# A minibinder on the helices of a GAF domain

The surface covered by this minibinder lay mainly on two helices of a GAF domain-containing protein from Halomonadaceae. It combined oily side chains with polar and charged ones, and it faced the third and fourth helices of the 86-residue binder. Structures and binding outcomes alike were computed, and nothing was measured.

Target sequence: MVKGEQARLRALRQLALLDTPPEERFDRIARLAIQFFGVEAALVTLVDEDRQWFKSRQGIELTQTCRTESFCAHAIQGEGIFEIEDASQDSRFKDFVLVKAHQGIRFYAGVPMTTTNGFKVGTFCLIDSVPRRLNEQQRQVLRDLAACAEDEINRSHSKHCLDNAK

Starting binder: MRHRRRSREAEEFEEEWKAVIKNKEAQEILYEMEEAIDEGDEEEFQELLKKFNKLLQKLEEEGQKEQASKIIQFMMYLLREFLRQR

A model of the two together, with the target as the first chain:
Amino acid sequence: MVKGEQARLRALRQLALLDTPPEERFDRIARLAIQFFGVEAALVTLVDEDRQWFKSRQGIELTQTCRTESFCAHAIQGEGIFEIEDASQDSRFKDFVLVKAHQGIRFYAGVPMTTTNGFKVGTFCLIDSVPRRLNEQQRQVLRDLAACAEDEINRSHSKHCLDNAK
Amino acid sequence: MRHRRRSREAEEFEEEWKAVIKNKEAQEILYEMEEAIDEGDEEEFQELLKKFNKLLQKLEEEGQKEQASKIIQFMMYLLREFLRQR
């Protein structure tokens, strides 16, 4: 097991988000992202020990994949936007099942979401079956939407945020 | 549901972006986004985001990066406002 990975997994599990029902607070962000970017899907992903699990999965039907077939597992190893313009031309990813599939994944852009104690537990990400390249304005919007999703994963079970009376 | 702005905060926000945003199309979209927030109209809000993306692409092609950045700041403020309503 990689050093520091156990601490990351503990931080992820402390969020208490894995295997929970869909929640509008994440789904709204993903829906708005799809409309702004015009992409096929937007996701809030969590990278578990052996899988990536989708807390929000707007535009796709998969609920999870194995970790070895995950762009998000690569994205959480770095900083900022992890962007793949065309996965079918990338030696790291061209042989992934979801890239080789009919109308498979081509474009990926993901931003790590970090817990308050500093662990990258997943991403807010965009995917599309056509190649794309984000310009700087789009990258700024993606960073901002990812910050919204990051705020939501770090929001504890506070009923006050959902019950906010005027 | 009334379409007119009622809040001092909304009027102050409009004064701020009108002072900064020169592009008239951006101003119209921002105004319509405020209305969509007031009405809770997500479908309209989504359509306005599509329009913003197209406008931002035009501004980049025209070399107007500073205006595009300012427009994004106000767009994101309204987007966060919309997210808070739910």

Each candidate carried mutations in the binder and was compared with the template, the best design up to that point.

## The surface around the target's Leu32 and Phe36

The first candidate had threonine in place of Leu49, glycine for Asn53, valine for Glu60 and glutamine for Arg86. Their predicted effect was to weaken binding greatly. Leu49 had rested against the target's Leu32 and Phe36, while Asn53 and Glu60 had made hydrogen bonds. No reliable complex emerged, so the responsible mutation could not be identified.

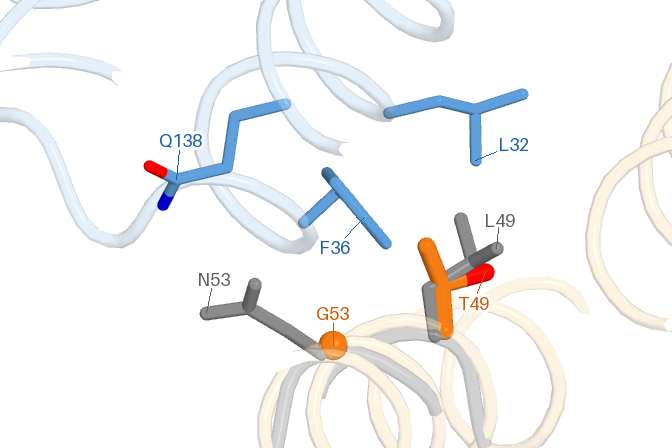
Gly53 and Thr49, overlaid on the earlier pose near target Leu32, Phe36 and Gln138, with old side chains gray, new ones orange and the target's blue. These views use one predicted model apiece and draw its polar contacts as dashes; the description keeps to bonds found in a majority of the models.

With leucine in place of Phe45, glutamine for Leu56, glycine for Glu60 and lysine for Leu83, the modelled complex seemed far more loosely bound, and its arrangement was uncertain. Leu56 had covered the target's Phe36, and Leu83 had nestled among its Arg28, Ile29, Leu32 and Cys148. Polar replacements plausibly suited these oily contacts poorly.

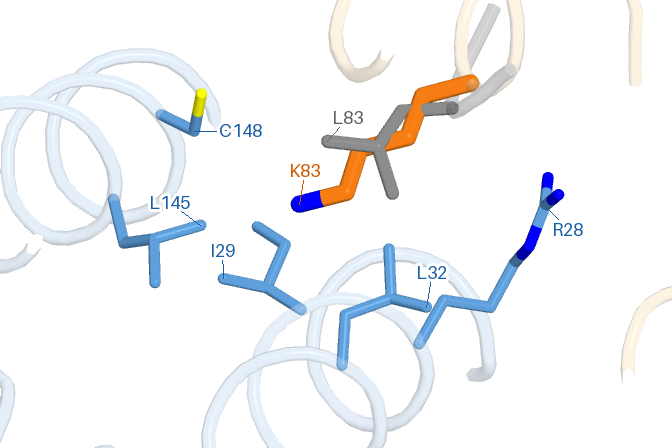
Lys83, overlaid on the earlier pose among target Arg28, Ile29, Leu32 and Cys148.

## The polar edge at the target's Asn135

With asparagine in place of Gln57 and valine for Ile72, predicted affinity rose above the template's. Gln57 had only grazed the target's Gln138, whereas the shorter Asn57 hydrogen-bonded to it and to Asn135. Val72 kept isoleucine's contacts with the target's Gln137 and Val141, and the binder's Arg80 gained a salt bridge to Asp144. Smaller side chains may have let the helices settle better. Both mutations entered the template.

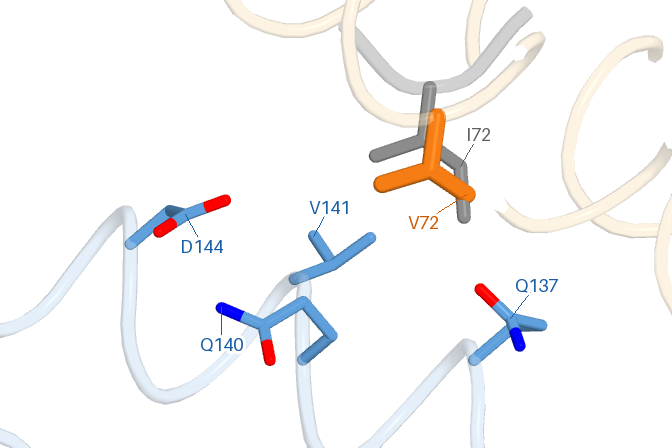
Valine in place of Ile72, beside target Gln137, Gln140, Val141 and Asp144.

Methionine in place of Phe52 and aspartate for Glu60 were together predicted to enhance affinity. The local contacts did not explain this: Met52 lost a faint touch on the target's Phe36, and Asp60 drew back from its Asn135. Elsewhere, the binder's Met76 gained packing against Leu145, and its Arg86 against Arg28. Both mutations were carried forward.

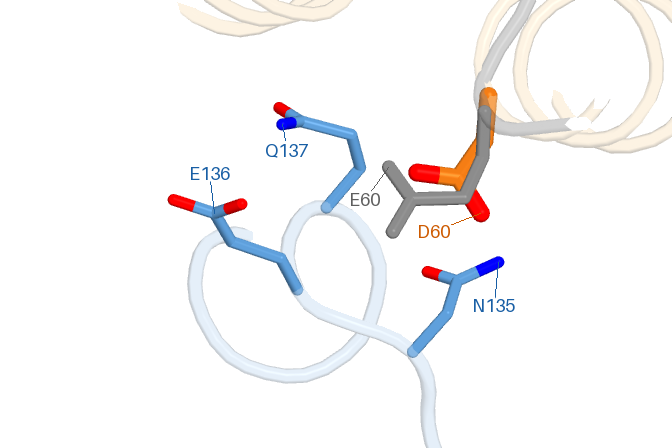
Aspartate in place of Glu60, near target Asn135, Glu136 and Gln137.

## The hydrophobic face and its borders

Tyrosine in place of Leu49, glutamine for Lys50, phenylalanine for Ala68 and methionine for Gln85 were computed to weaken binding severely, leaving no dependable pose. Lys50 had hydrogen-bonded to the target's Gln35. Aromatic rings may have been too bulky where Leu49 had met the target's Leu32 and Phe36, and Ala68 its Gln137.

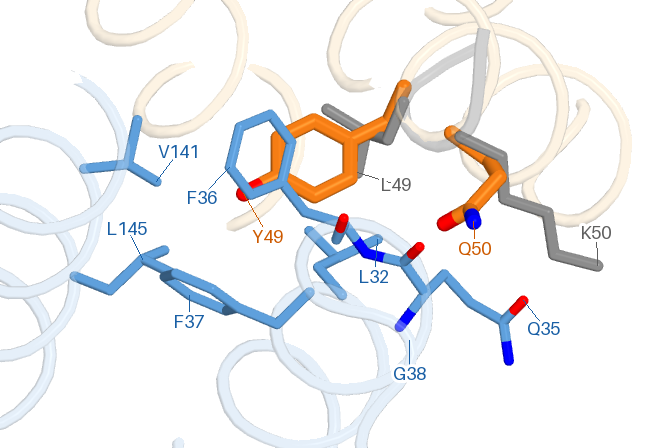
Tyr49 and Gln50, overlaid on the earlier pose near target Leu32, Gln35 and Phe36.

With asparagine in place of Arg80 and proline for Leu83, the predicted complex seemed much looser and could not be placed with confidence. Both original residues had touched the target's Cys148, and Leu83 had also made a backbone hydrogen bond to its Arg28. Proline, lacking an amide hydrogen, may have distorted the end of the helix.

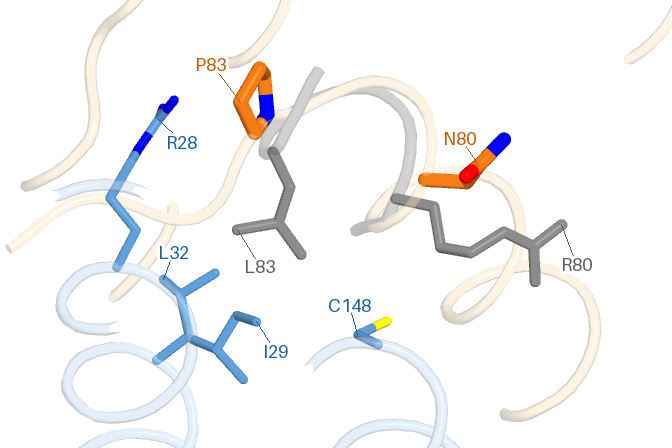
Pro83 and Asn80, overlaid on the earlier pose near target Arg28, Ile29, Leu32 and Cys148.

The candidate with leucine in place of both Asn53 and Ser69 sank far below the template in predicted affinity. Asn53 had hydrogen-bonded to the backbone of the target's Phe36, and Ser69 had brushed its Gln137. Branched, oily side chains may have crowded these polar spots, though no trustworthy pose was available to show it.

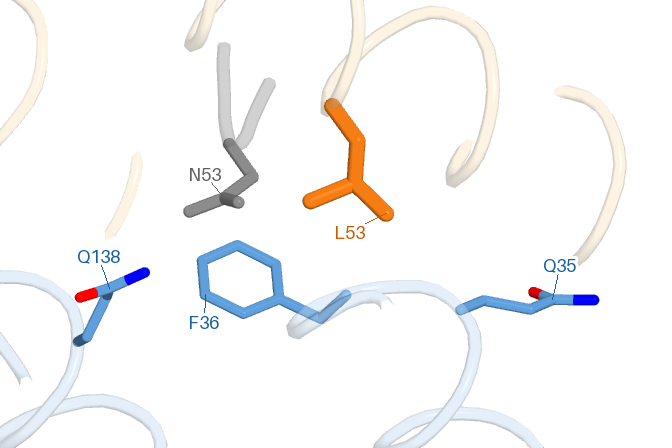
Leucine in place of Asn53, near target Gln35, Phe36 and Gln138.

Valine in place of Leu49, glutamine for Asn57, proline for Met76 and tryptophan for Gln85 were predicted to be strongly affinity-reducing. Val49 still reached the target's Leu32 and Phe36, but Gln57 lost the hydrogen bond to its Asn135, and Pro76 gave up its Val141 and Leu145. The binder's Val72 and Met75 also left Val141, suggesting that proline had disturbed the fourth helix.

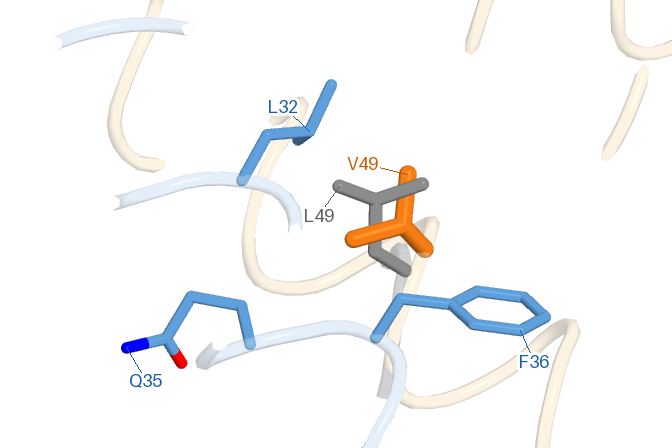
Valine in place of Leu49, against target Leu32, Gln35 and Phe36.

## The flanks at the target's Arg28 and Gln137

The computed effect of tyrosine in place of Phe45, glutamate for both Leu56 and Asp60, and histidine for Arg86 was to weaken binding sharply. No convincing pose remained. Histidine relieved the charge repulsion between the binder's Arg86 and the target's Arg28, but Glu56 put a charge where leucine had covered the target's Phe36, a likely cost.

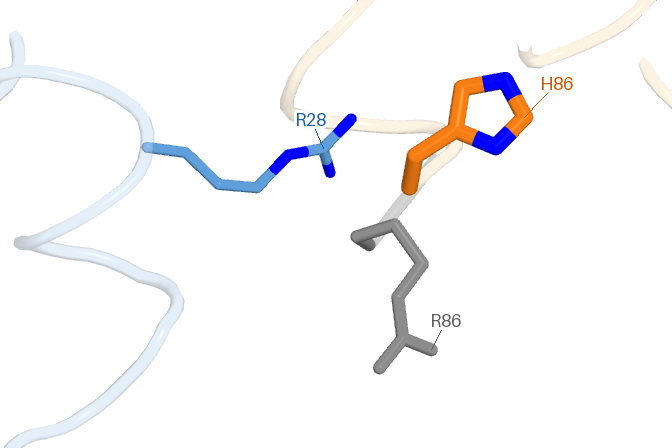
His86, overlaid on the earlier pose beside target Arg28.

With aspartate in place of Ser69, tryptophan for Phe82, serine for Gln85 and glutamine for Arg86, the modelled complex seemed far less tightly bound. Asp69 gained a hydrogen bond to the target's Gln137, and Gln86 still lay against its Arg28. Trp82, however, lost phenylalanine's packing and backbone hydrogen bond with Arg28. The fourth helix also shed contacts with the target's Val141 and Leu145, which may have outweighed the new bond.

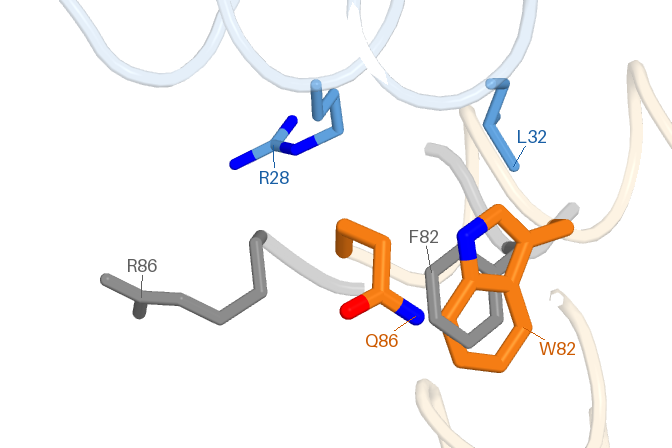
Trp82 and Gln86, near target Arg28 and Leu32.

With isoleucine in place of Ala68 and tyrosine for Phe82, expected affinity fell below the template's. Ile68 stayed on the target's Gln137, while Tyr82 exchanged its Arg28 for Leu32. The binder's Leu56 and Asn57 gained hydrogen bonds to Gln137, but its Val72 left Val141 and its Met76 left Leu145. Again, polar gains apparently failed to repay lost hydrophobic packing.

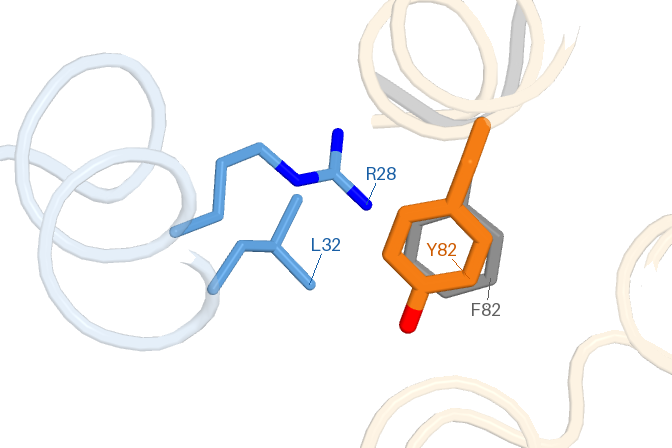
Tyrosine in place of Phe82, near target Arg28 and Leu32.

## Packing across both target helices

Leucine in place of Phe45, glycine for Asn53, threonine for Ile71 and glutamine for Arg86 were jointly predicted to enhance affinity. Leu45 packed against the target's Leu32, which phenylalanine had by then only skimmed, and Gln86 met its Arg28 without repulsion. Thr71 made no lasting contact. Gly53 gave up the hydrogen bond to the target's Phe36. The binder's Lys50 left Gln35 and its Leu79 left Leu32, while its Lys65 gained a backbone hydrogen bond with Gln137.

All four mutations joined the template. Leu45, Gly53 and Gln86 had each appeared in poorly rated candidates, so their value evidently depended on the accompanying changes.

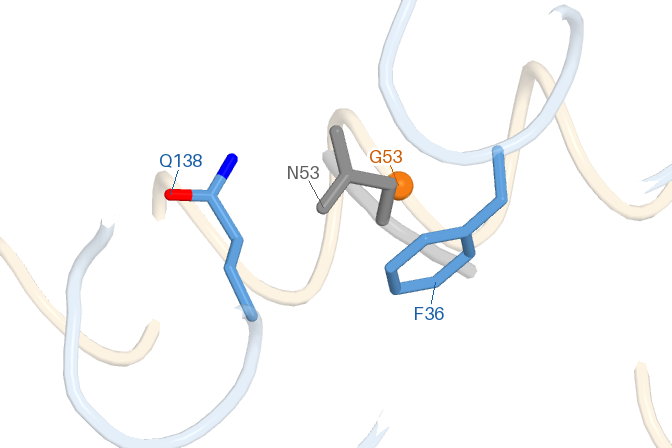
Glycine in place of Asn53, near target Phe36 and Gln138.

Tyrosine in place of Leu56 and methionine for Leu83 were predicted to weaken binding greatly. Tyr56 kept the target's Phe36, reached its Gln137 and Gln138, and hydrogen-bonded to its Asn135. However, the binder's Asn57 lost its own bond to Asn135, and Met83 kept the target's Ile29 and Cys148 but lost Arg28. The contacts hardly accounted for so large a decline.

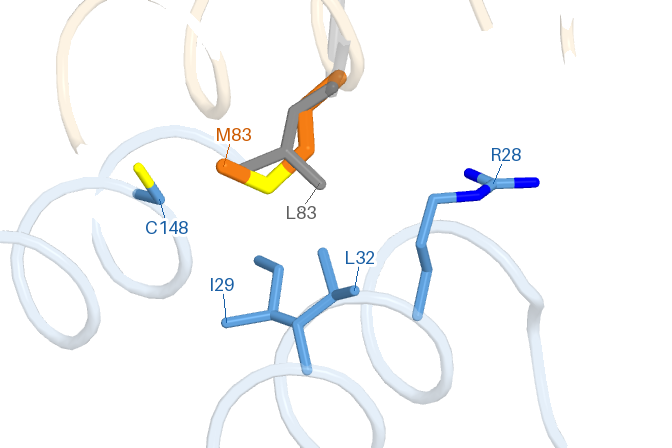
Methionine in place of Leu83, among target Arg28, Ile29, Leu32 and Cys148.

With phenylalanine in place of Val72 and glutamate for Arg80, the computed complex seemed much more loosely bound. Phe72 kept the target's Val141 but shifted from its Gln137 to Gln140, and the binder's Lys65 lost its bond with Gln137. Glu80 turned the salt bridge with the target's Asp144 into a meeting of like charges. Both bulk and repulsion may have contributed.

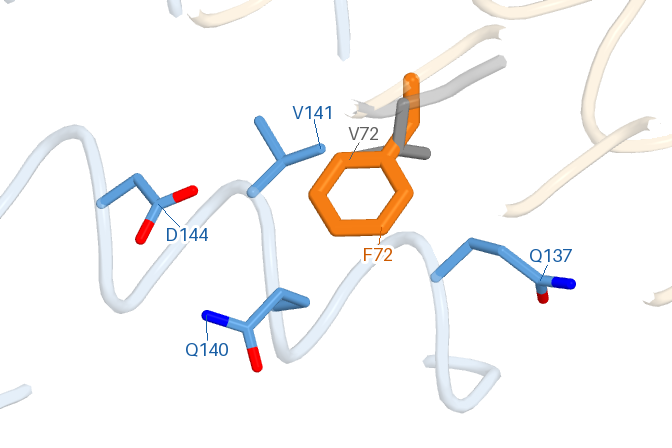
Phenylalanine in place of Val72, beside target Gln137, Gln140, Val141 and Asp144.

With tryptophan in place of Leu45, arginine for Asp60, asparagine for Leu83 and methionine for Gln86, predicted affinity dropped far below the template's, and no credible pose was found. Trp45 may have been too large against the target's Leu32, and Asn83 too polar beside its Ile29 and Cys148.

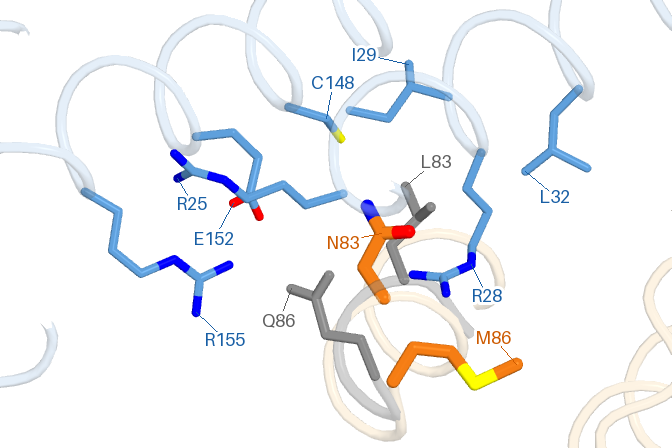
Asn83 and Met86, overlaid on the earlier pose near target Arg28, Ile29, Leu32 and Cys148.

## The interface as a whole

The best design carried Leu45, Met52, Gly53, Asn57, Asp60, Thr71, Val72 and Gln86. It had a confidently modelled interface and was predicted to bind far better than the starting binder.

Final binder: MRHRRRSREAEEFEEEWKAVIKNKEAQEILYEMEEAIDEGDEEELQELLKKMGKLLNKLDEEGQKEQASKTVQFMMYLLREFLRQQ

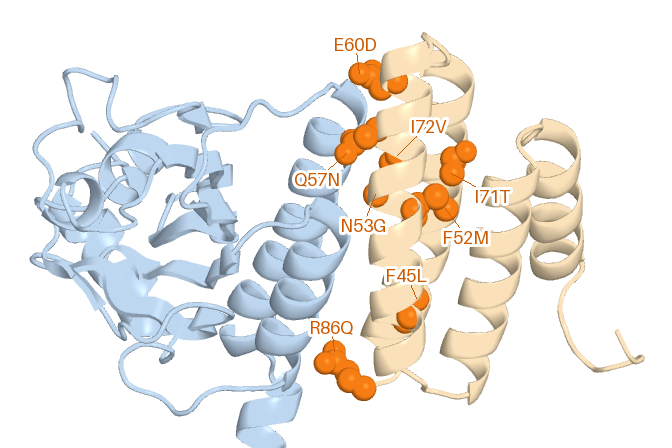
The final complex, with the target pale blue, the binder pale orange and side chains that differ from the start as orange spheres.

The predictions favored moderately sized hydrophobic side chains at the center. The binder's Leu45, Leu49 and Leu56 covered the target's Leu32 and Phe36, while its Val72, Met75 and Met76 covered Val141 and Leu145. Its Phe82 and Leu83 closed the end around the target's Arg28, Ile29 and Cys148. Every candidate that replaced Leu49, Leu56, Phe82 or Leu83 fared worse, although always with other mutations present.

At the rim, the favored partners were a short amide at binder position 57 for the target's Asn135 and Gln138, arginine at 80 for its Asp144, and neutral glutamine at 86 beside its Arg28. Small residues at binder positions 53 and 68 also accompanied the best result. The predictions argued against proline in the fourth helix, charged or oversized residues on the oily face, an acid opposite the target's Asp144, and hydrogen bonds gained at the expense of hydrophobic packing.